# A helical minibinder against anthranilate synthase

Anthranilate synthase makes anthranilate, a precursor of tryptophan. The chain used here may represent only part of the enzyme.

Target sequence: MILIIDLCRKPDSLSKTEFVNPVAEIVDSCGVIFKIMHYKEISCEDINKADGAILCGTALKDNEFLNDIKLFDWIKTINIPVMGVCAGIQVISGVFGGKVVKDKKIGMTKVSCVADDPVISKKEEFEAYELHNYSVTVPDCFIEIARSDDGIQAIKHKEKSVYGVVFHPEVRNEWVLKNFIISLI

The site took in the target's R9, K10 and S13 loop, a helical stretch from L14 to P22, and a loop bearing A59, L60 and K61. Alongside lay K104, I106, M108, Y129 and L131 on strands, and V171 and R172 on another loop. A 90-residue binder faced this surface with its third and fourth helices.

Starting binder: QIEAFKEFLKKLKGMSFLDQLDALEELVNKNFSPEIVDDASDILEDLREVAESEDEEEQDDRLSRLISKIFGSKIDPDELKQLKKDIREQ

Backbone model:
């Protein structure tokens, strides 16, 4: 069971249809059982039942989840794979001691993979969709695995299957999410 | 509310994308609760930010999705499909 985590400030929001539902559609297309939950409603029992988790993005002005980073401390202690998408990378970086930094990007960006990785690996440069006001520093326990001319685009924990991407693979580059899900089998 | 929405659809024809967003925001402010107005504001602001960089088809698709979600249960699916087409032809 894949836990798809809604980071939008309001449960069942209009934003959910733009940032959460497309991720769920991709997970469903892989034939995997999933559950969508708002981040404030997740219990320890929900986490213990999950085989993997995806933290979804939010609208540009919605950074309310940043006030609640401690609710995500479980990412440090569990051994299931986790992927953070956009707002989700901000959560992951914050949990592991990184910082959220001002960096506004809207639109298509060229991204290159800069490390070997079984999930986020593409031979050629690819275009990715960015929609964010913030990026992150790379925590000491993470490495940069993809970048653009302007900075980091993906990070991975050195020892855990914990990933973060700055771009939105649910808009373009669905292979990122599909590879992550396939890696759970 | 459905009659106001149908009048709104007729007004969209011939407007720029930003003018369509202004019109939709005005409609939502006048006809919906403050909670729905606040909820919609996140997506409306995103759409204004992306307006310069998107082609008309993507703009129409994003606007149509927002309209569908705000008015969903009150709008026939065939009318939503026609709205998307009408917006694209502008």
């Amino acid at each position: 069971m894949i836990l798809i985590i809604d980071l939008c400030r309001k449960p069942d929001s209009l934003s959910k249809t733009e940032f959460v539902n497309p991720v769920a559609e991709i997970v469903d297309s892989c034939g995997v059982i999933f559950k969508i939950m708002h981040y404030k409603e997740i219990s320890c029992e929900d986490i213990n039942k999950a085989d993997g988790a995806i933290l979804c993005g939010t609208a540009l002005k919605d950074n309310e989840f940043l006030n609640d980073i401690k609710l995500f401390d479980w990412i440090k202690t569990i051994n299931i794979p986790v992927m953070g998408v956009c707002a989700g990378i901000q959560v992951i970086s914050g949990v592991f001691g990184g910082k959220v930094v001002k960096d506004k990007k809207i639109g298509m960006t060229k991204v290159s993979c800069v490390a070997d990785d079984p999930v986020i690996s593409k031979k050629e440069e690819f275009e990715a969709y960015e929609l964010h006001n913030y990026s992150v520093t790379v925590p000491d326990c993470f490495i940069e695995i993809a970048r653009s001319d302007d900075g980091i685009q993906a990070i991975k924990h050195k020892e855990k299957s914990v990933y973060g991407v700055v771009f939105h693979p649910e808009v373009r580059n669905e292979w990122v999410l599909k590879n992550f899900i396939i890696s759970l089998i | 509310q459905i009659e106001a929405f149908k009048e709104f659809l007729k007004k969209l024809k011939g407007m720029s994308f930003l003018d369509q967003l202004d019109a939709l925001e005005e409609l939502v402010n006048k006809n919906f609760s403050p909670e729905i107005v606040d909820d919609a504001s996140d997506i409306l602001e995103d759409l204004r930010e992306v307006a310069e960089s998107e082609d008309e088809e993507e703009q129409d698709d994003r606007l149509s999705r927002l309209i569908s979600k705000i008015f969903g249960s009150k709008i026939d699916p065939d009318e939503l499909k026609q709205l998307k087409k009408d917006i694209r032809e502008q």

Every structure and binding outcome described here was predicted by computation, not measured. Each trial made swaps in the binder and was compared with the baseline, the best design up to that point.

## Helix 3 and the surface around target L14

Trial 1, D38P/L66M, gave a large predicted loss. Binder D38 had formed salt bridges with target R9 and K10, whereas proline lay against target S13 and made a backbone hydrogen bond with L14. M66 reached target L14, but binder D39 lost its hold there. Removing the charge and putting proline in a helix may both have hurt.

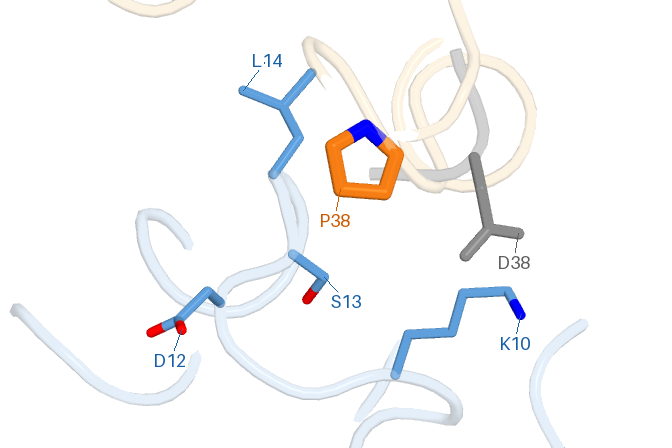
D38P near target K10, S13 and L14, with the old binder laid onto the new pose (old side chain gray, new orange, target blue). Here and below, any dashes link polar atoms that lie close in one sampled model; a bond that most other predictions lack is treated as absent in the text.

With I43K/E49R in trial 2, computed binding fell sharply, and the binder could not be placed reliably. Binder I43 had rested on target S15 and E18, while E49 had paired with target K104. Arginine may have repelled that lysine, and position 43 may have suited a charge poorly.

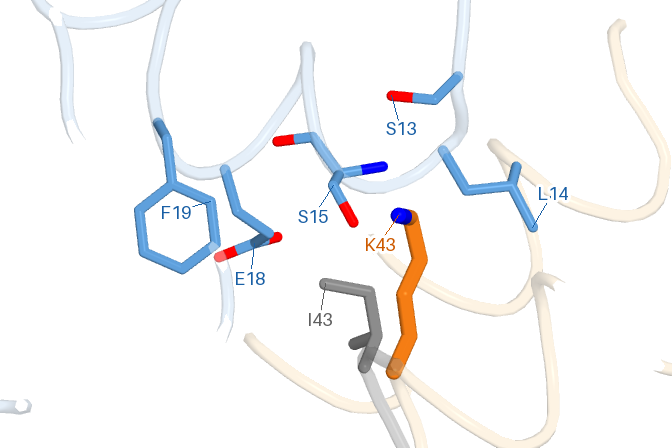
I43K near target L14, S15, E18 and F19, with the variant laid onto the earlier design's pose.

Trial 3 introduced I43L/E58I, and the model judged it more likely to bind. Leucine kept the contacts with target S15 and E18 and added L14. On helix 4, E58 had lacked a lasting partner, but isoleucine settled against target Y129, V171 and R172. Either nonpolar contact could have helped, and the pair became the baseline.

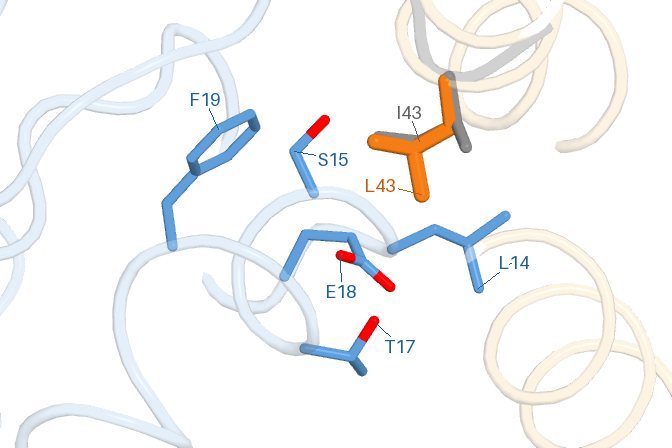
I43L beside target L14, S15, E18 and F19.

D38L/L43V, in trial 4, brought a large predicted loss. Leucine at 38 gave up the salt bridges to target R9 and K10 and found no replacement. The shorter valine still touched target L14 and S15 but missed E18, and binder D42 lost its pairing with target K61.

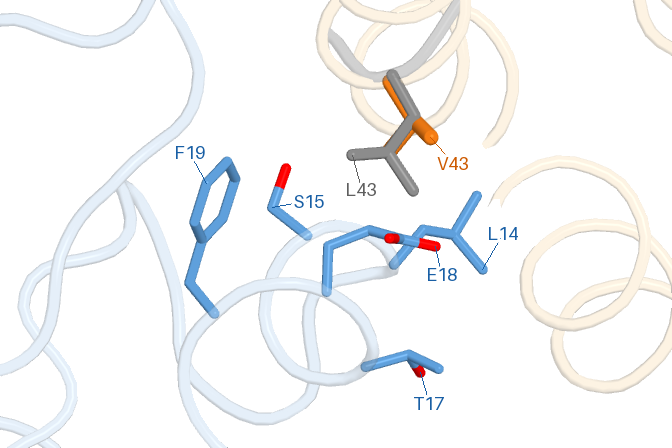
L43V beside target L14, S15, E18 and F19.

## The flanks at target K10, M108 and R172

Computed binding went up in trial 5 with D39E/D61E, and both swaps were carried forward. Like the aspartate before it, E39 lay along target K10, S13 and L14 and hydrogen-bonded to the L14 backbone. Binder D61 had lacked a partner, but the longer glutamate reached target R172. That salt bridge was the more visible explanation, though it was not tested alone.

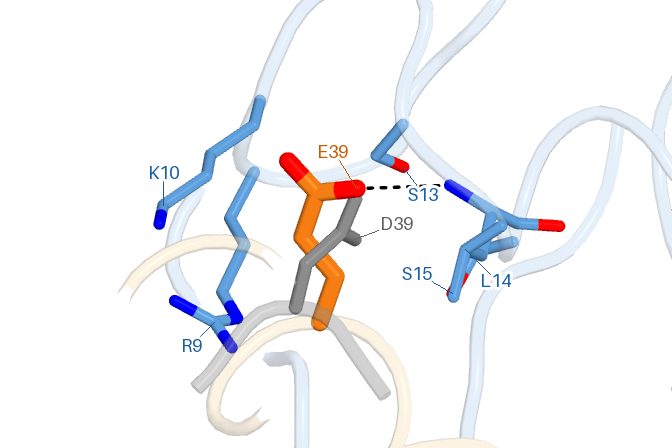
D39E beside target K10, S13 and L14.

Trial 6, L43A/I58V, was far less likely to bind, by the model, and yielded no trustworthy placement. Binder L43 had covered target L14, S15 and E18, and I58 had met Y129, V171 and R172. Both replacements were nonpolar but smaller, suggesting that reach mattered at one or both positions.

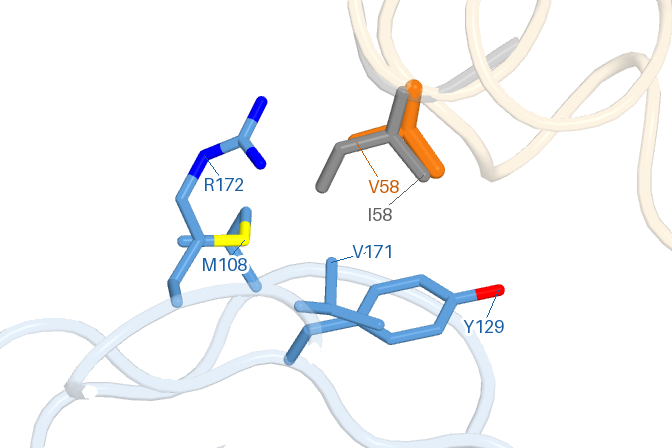
I58V near target M108, Y129, V171 and R172.

For S41Q/D55S in trial 7, computed binding went down. Binder S41 had hydrogen-bonded to target K61, and the longer glutamine did not keep that bond. In the binder's loop, D55 had only grazed target G107, M108 and Y129, and serine merely brushed M108. Neither swap supplied a new contact.

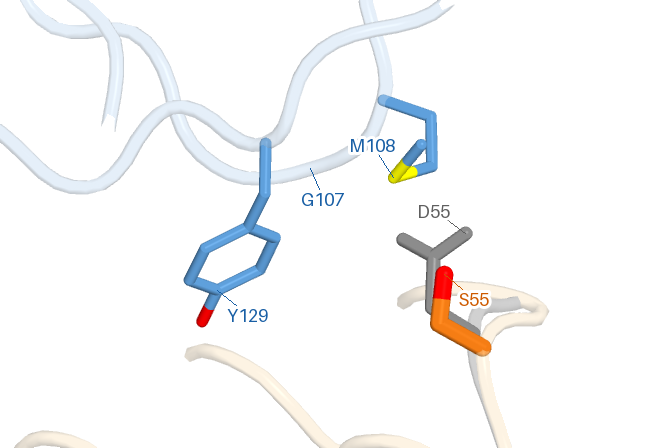
D55S near target G107, M108 and Y129.

## Target I106, T17 and the interface margins

Trial 8 made V50L/K69V, for a predicted gain. Binder V50 had by then only skimmed target I106, whereas leucine sat firmly against it. K69 had touched target L14, and valine met both L14 and T17. Binder I36, L43 and D46 also gained target L14, F19 and L131, respectively. Broader nonpolar packing probably outweighed the hydrogen bonds lost to target R9 and K61. This became the baseline.

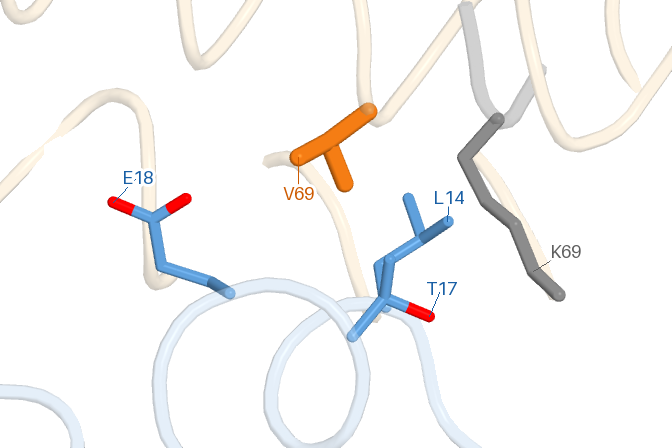
K69V beside target L14, T17 and E18.

D38E/D55I produced a predicted loss in trial 9. Glutamate kept the salt bridge to target R9 and added K10, while isoleucine turned a glancing contact into packing against target G107, M108 and Y129. However, binder I36, L43 and I58 lost target L14, F19 and M108, respectively. The new contacts may have come at the expense of more useful ones.

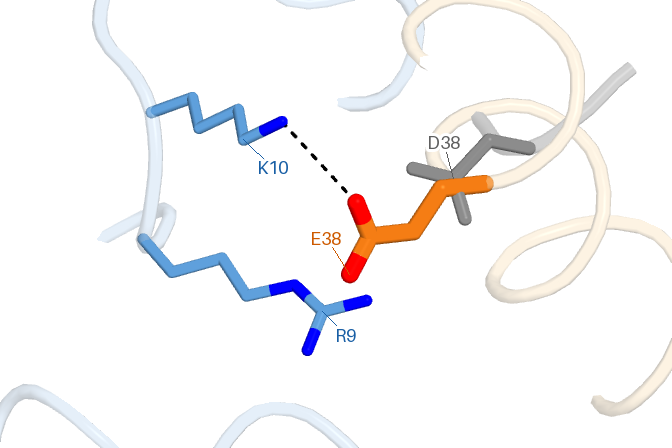
D38E beside target R9 and K10.

In trial 10, A40W/D55Y left the binder less likely to bind, by the model. Tryptophan leaned on target L14, which alanine had hardly reached. Tyrosine lay against target G107 and M108 and hydrogen-bonded to the M108 backbone. Meanwhile, binder I36 and L43 both lost target L14, and L43 also lost F19, so the large rings may have displaced existing packing.

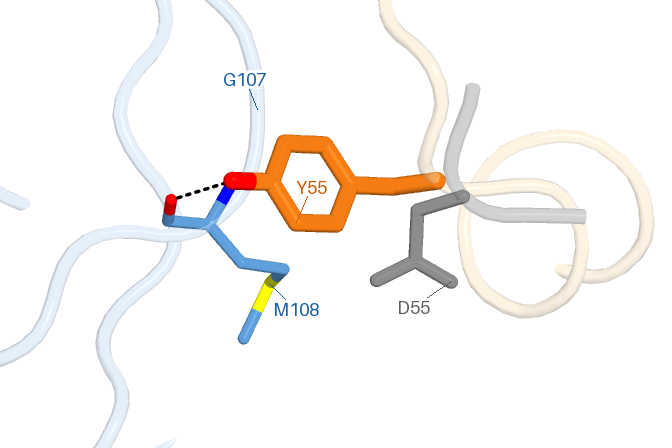
D55Y beside target G107 and M108.

## Target L60, E18 and their neighbours

Trial 11 tested D46N/R65H, and computed binding dropped. Asparagine preserved the aspartate's contacts with target A59, L60 and L131, including the hydrogen bond to the L60 backbone. Binder R65 had bonded to the target's T17 backbone and formed a salt bridge with E18, whereas histidine offered only a hydrogen bond to E18. Both swaps removed a charge, and either could have been responsible.

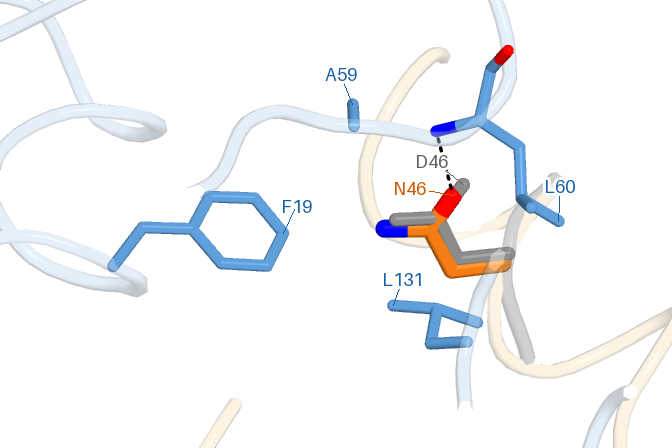
D46N beside target F19, A59, L60 and L131.

A large predicted loss followed I58D/V69K in trial 12. Isoleucine had rested against target M108 and Y129, but aspartate made no lasting contact, as with the original glutamate. Lysine at 69 kept target T17 and traded L14 for a salt bridge with E18. That pairing apparently could not offset the lost nonpolar packing.

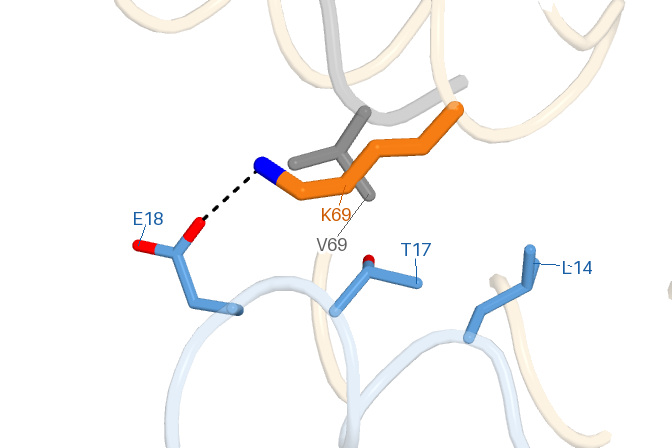
V69K beside target L14, T17 and E18.

Trial 13, E39D/R65H, left computed binding about the same, and the baseline stayed. Aspartate retained the salt bridge to target K10 and the hydrogen bond to the L14 backbone. Histidine again replaced arginine's bonds with a hydrogen bond to target E18. Unless the swaps cancelled out, both were tolerated, which pointed to D46N as the likelier cost in trial 11. The contacts at 46 did not explain such a cost.

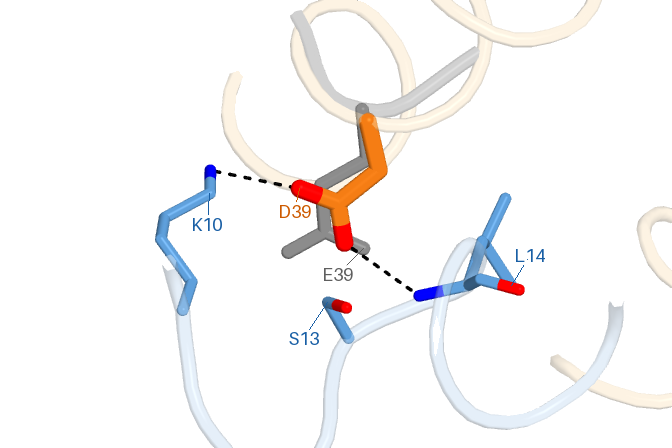
E39D beside target K10, S13 and L14.

D42F/V69S made the binder in trial 14 less likely to bind, by the model. Phenylalanine spread over target R9, A59, K61 and D62 but gave up the aspartate's salt bridge to R9. Serine hydrogen-bonded to target T17, where valine had nestled against both L14 and T17. Each swap may have put the wrong chemistry on its patch.

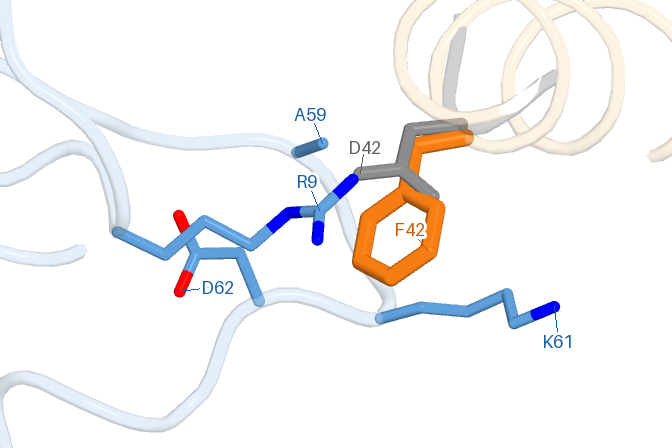
D42F beside target R9, A59, K61 and D62.

With L43Y/E49D in trial 15, computed binding went down steeply. Leucine had spanned target L14, S15, E18 and F19, but tyrosine touched only E18, perhaps because its ring fitted poorly. The shorter acid at 49 kept target K104 and I106 but lost L60.

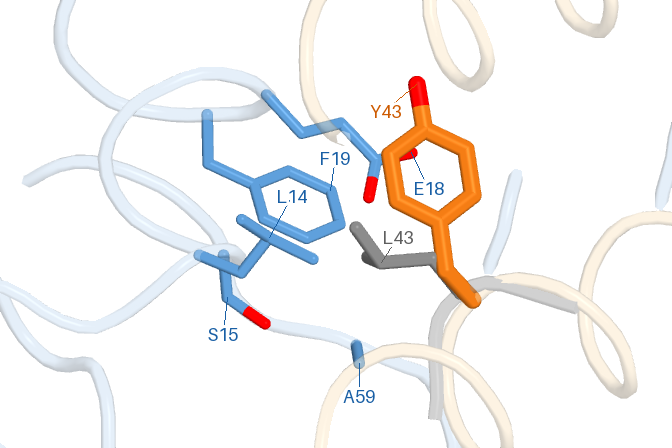
L43Y beside target L14, S15, E18, F19 and A59.

## The interface as a whole

The best design came from trial 8 and carried D39E/I43L/V50L/E58I/D61E/K69V. Its interface was modelled with confidence, and it was predicted to be far more likely to bind than the starting binder.

Final binder: QIEAFKEFLKKLKGMSFLDQLDALEELVNKNFSPEIVDEASDLLEDLRELAESEDEEIQDERLSRLISVIFGSKIDPDELKQLKKDIREQ

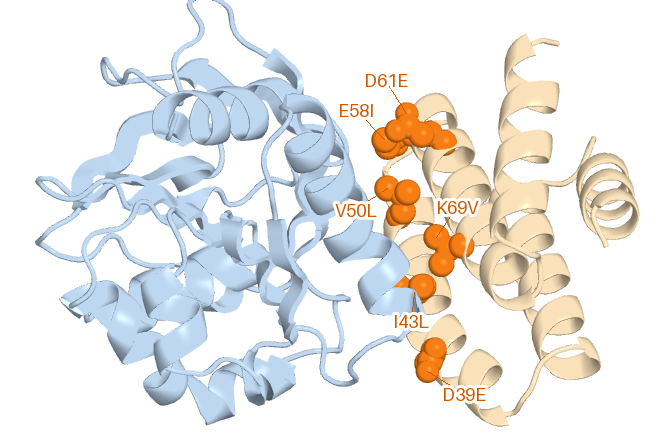
The whole final complex, with the target pale blue, the binder pale orange and side chains that differ from the start as orange spheres.

Because swaps came in pairs, single-position preferences remained inferences. The predictions favored mid-sized nonpolar side chains: leucine at binder 43 against target L14 and F19, leucine at 50 against I106, isoleucine at 58 against M108 and Y129, and valine at 69 against L14 and T17.

Around these, they favored acids facing the target's basic residues: aspartates at binder 38 and 42 for R9, either acid at 39 for K10, and glutamates at 49 for K104 and at 61 for R172. Aspartate at 46 held the target's L60 backbone. Binder R62 and R65 paired with target E18, although histidine seemed acceptable at 65.

The predictions argued against smaller, aromatic or charged replacements for binder L43, a smaller or acidic residue at 58, a positive charge at 49, and removing the acids at 38, 42 or 46. Extra bulk at 40 or 55 added contacts without a predicted gain, so the model favored keeping the existing packing around target L14 and F19 intact.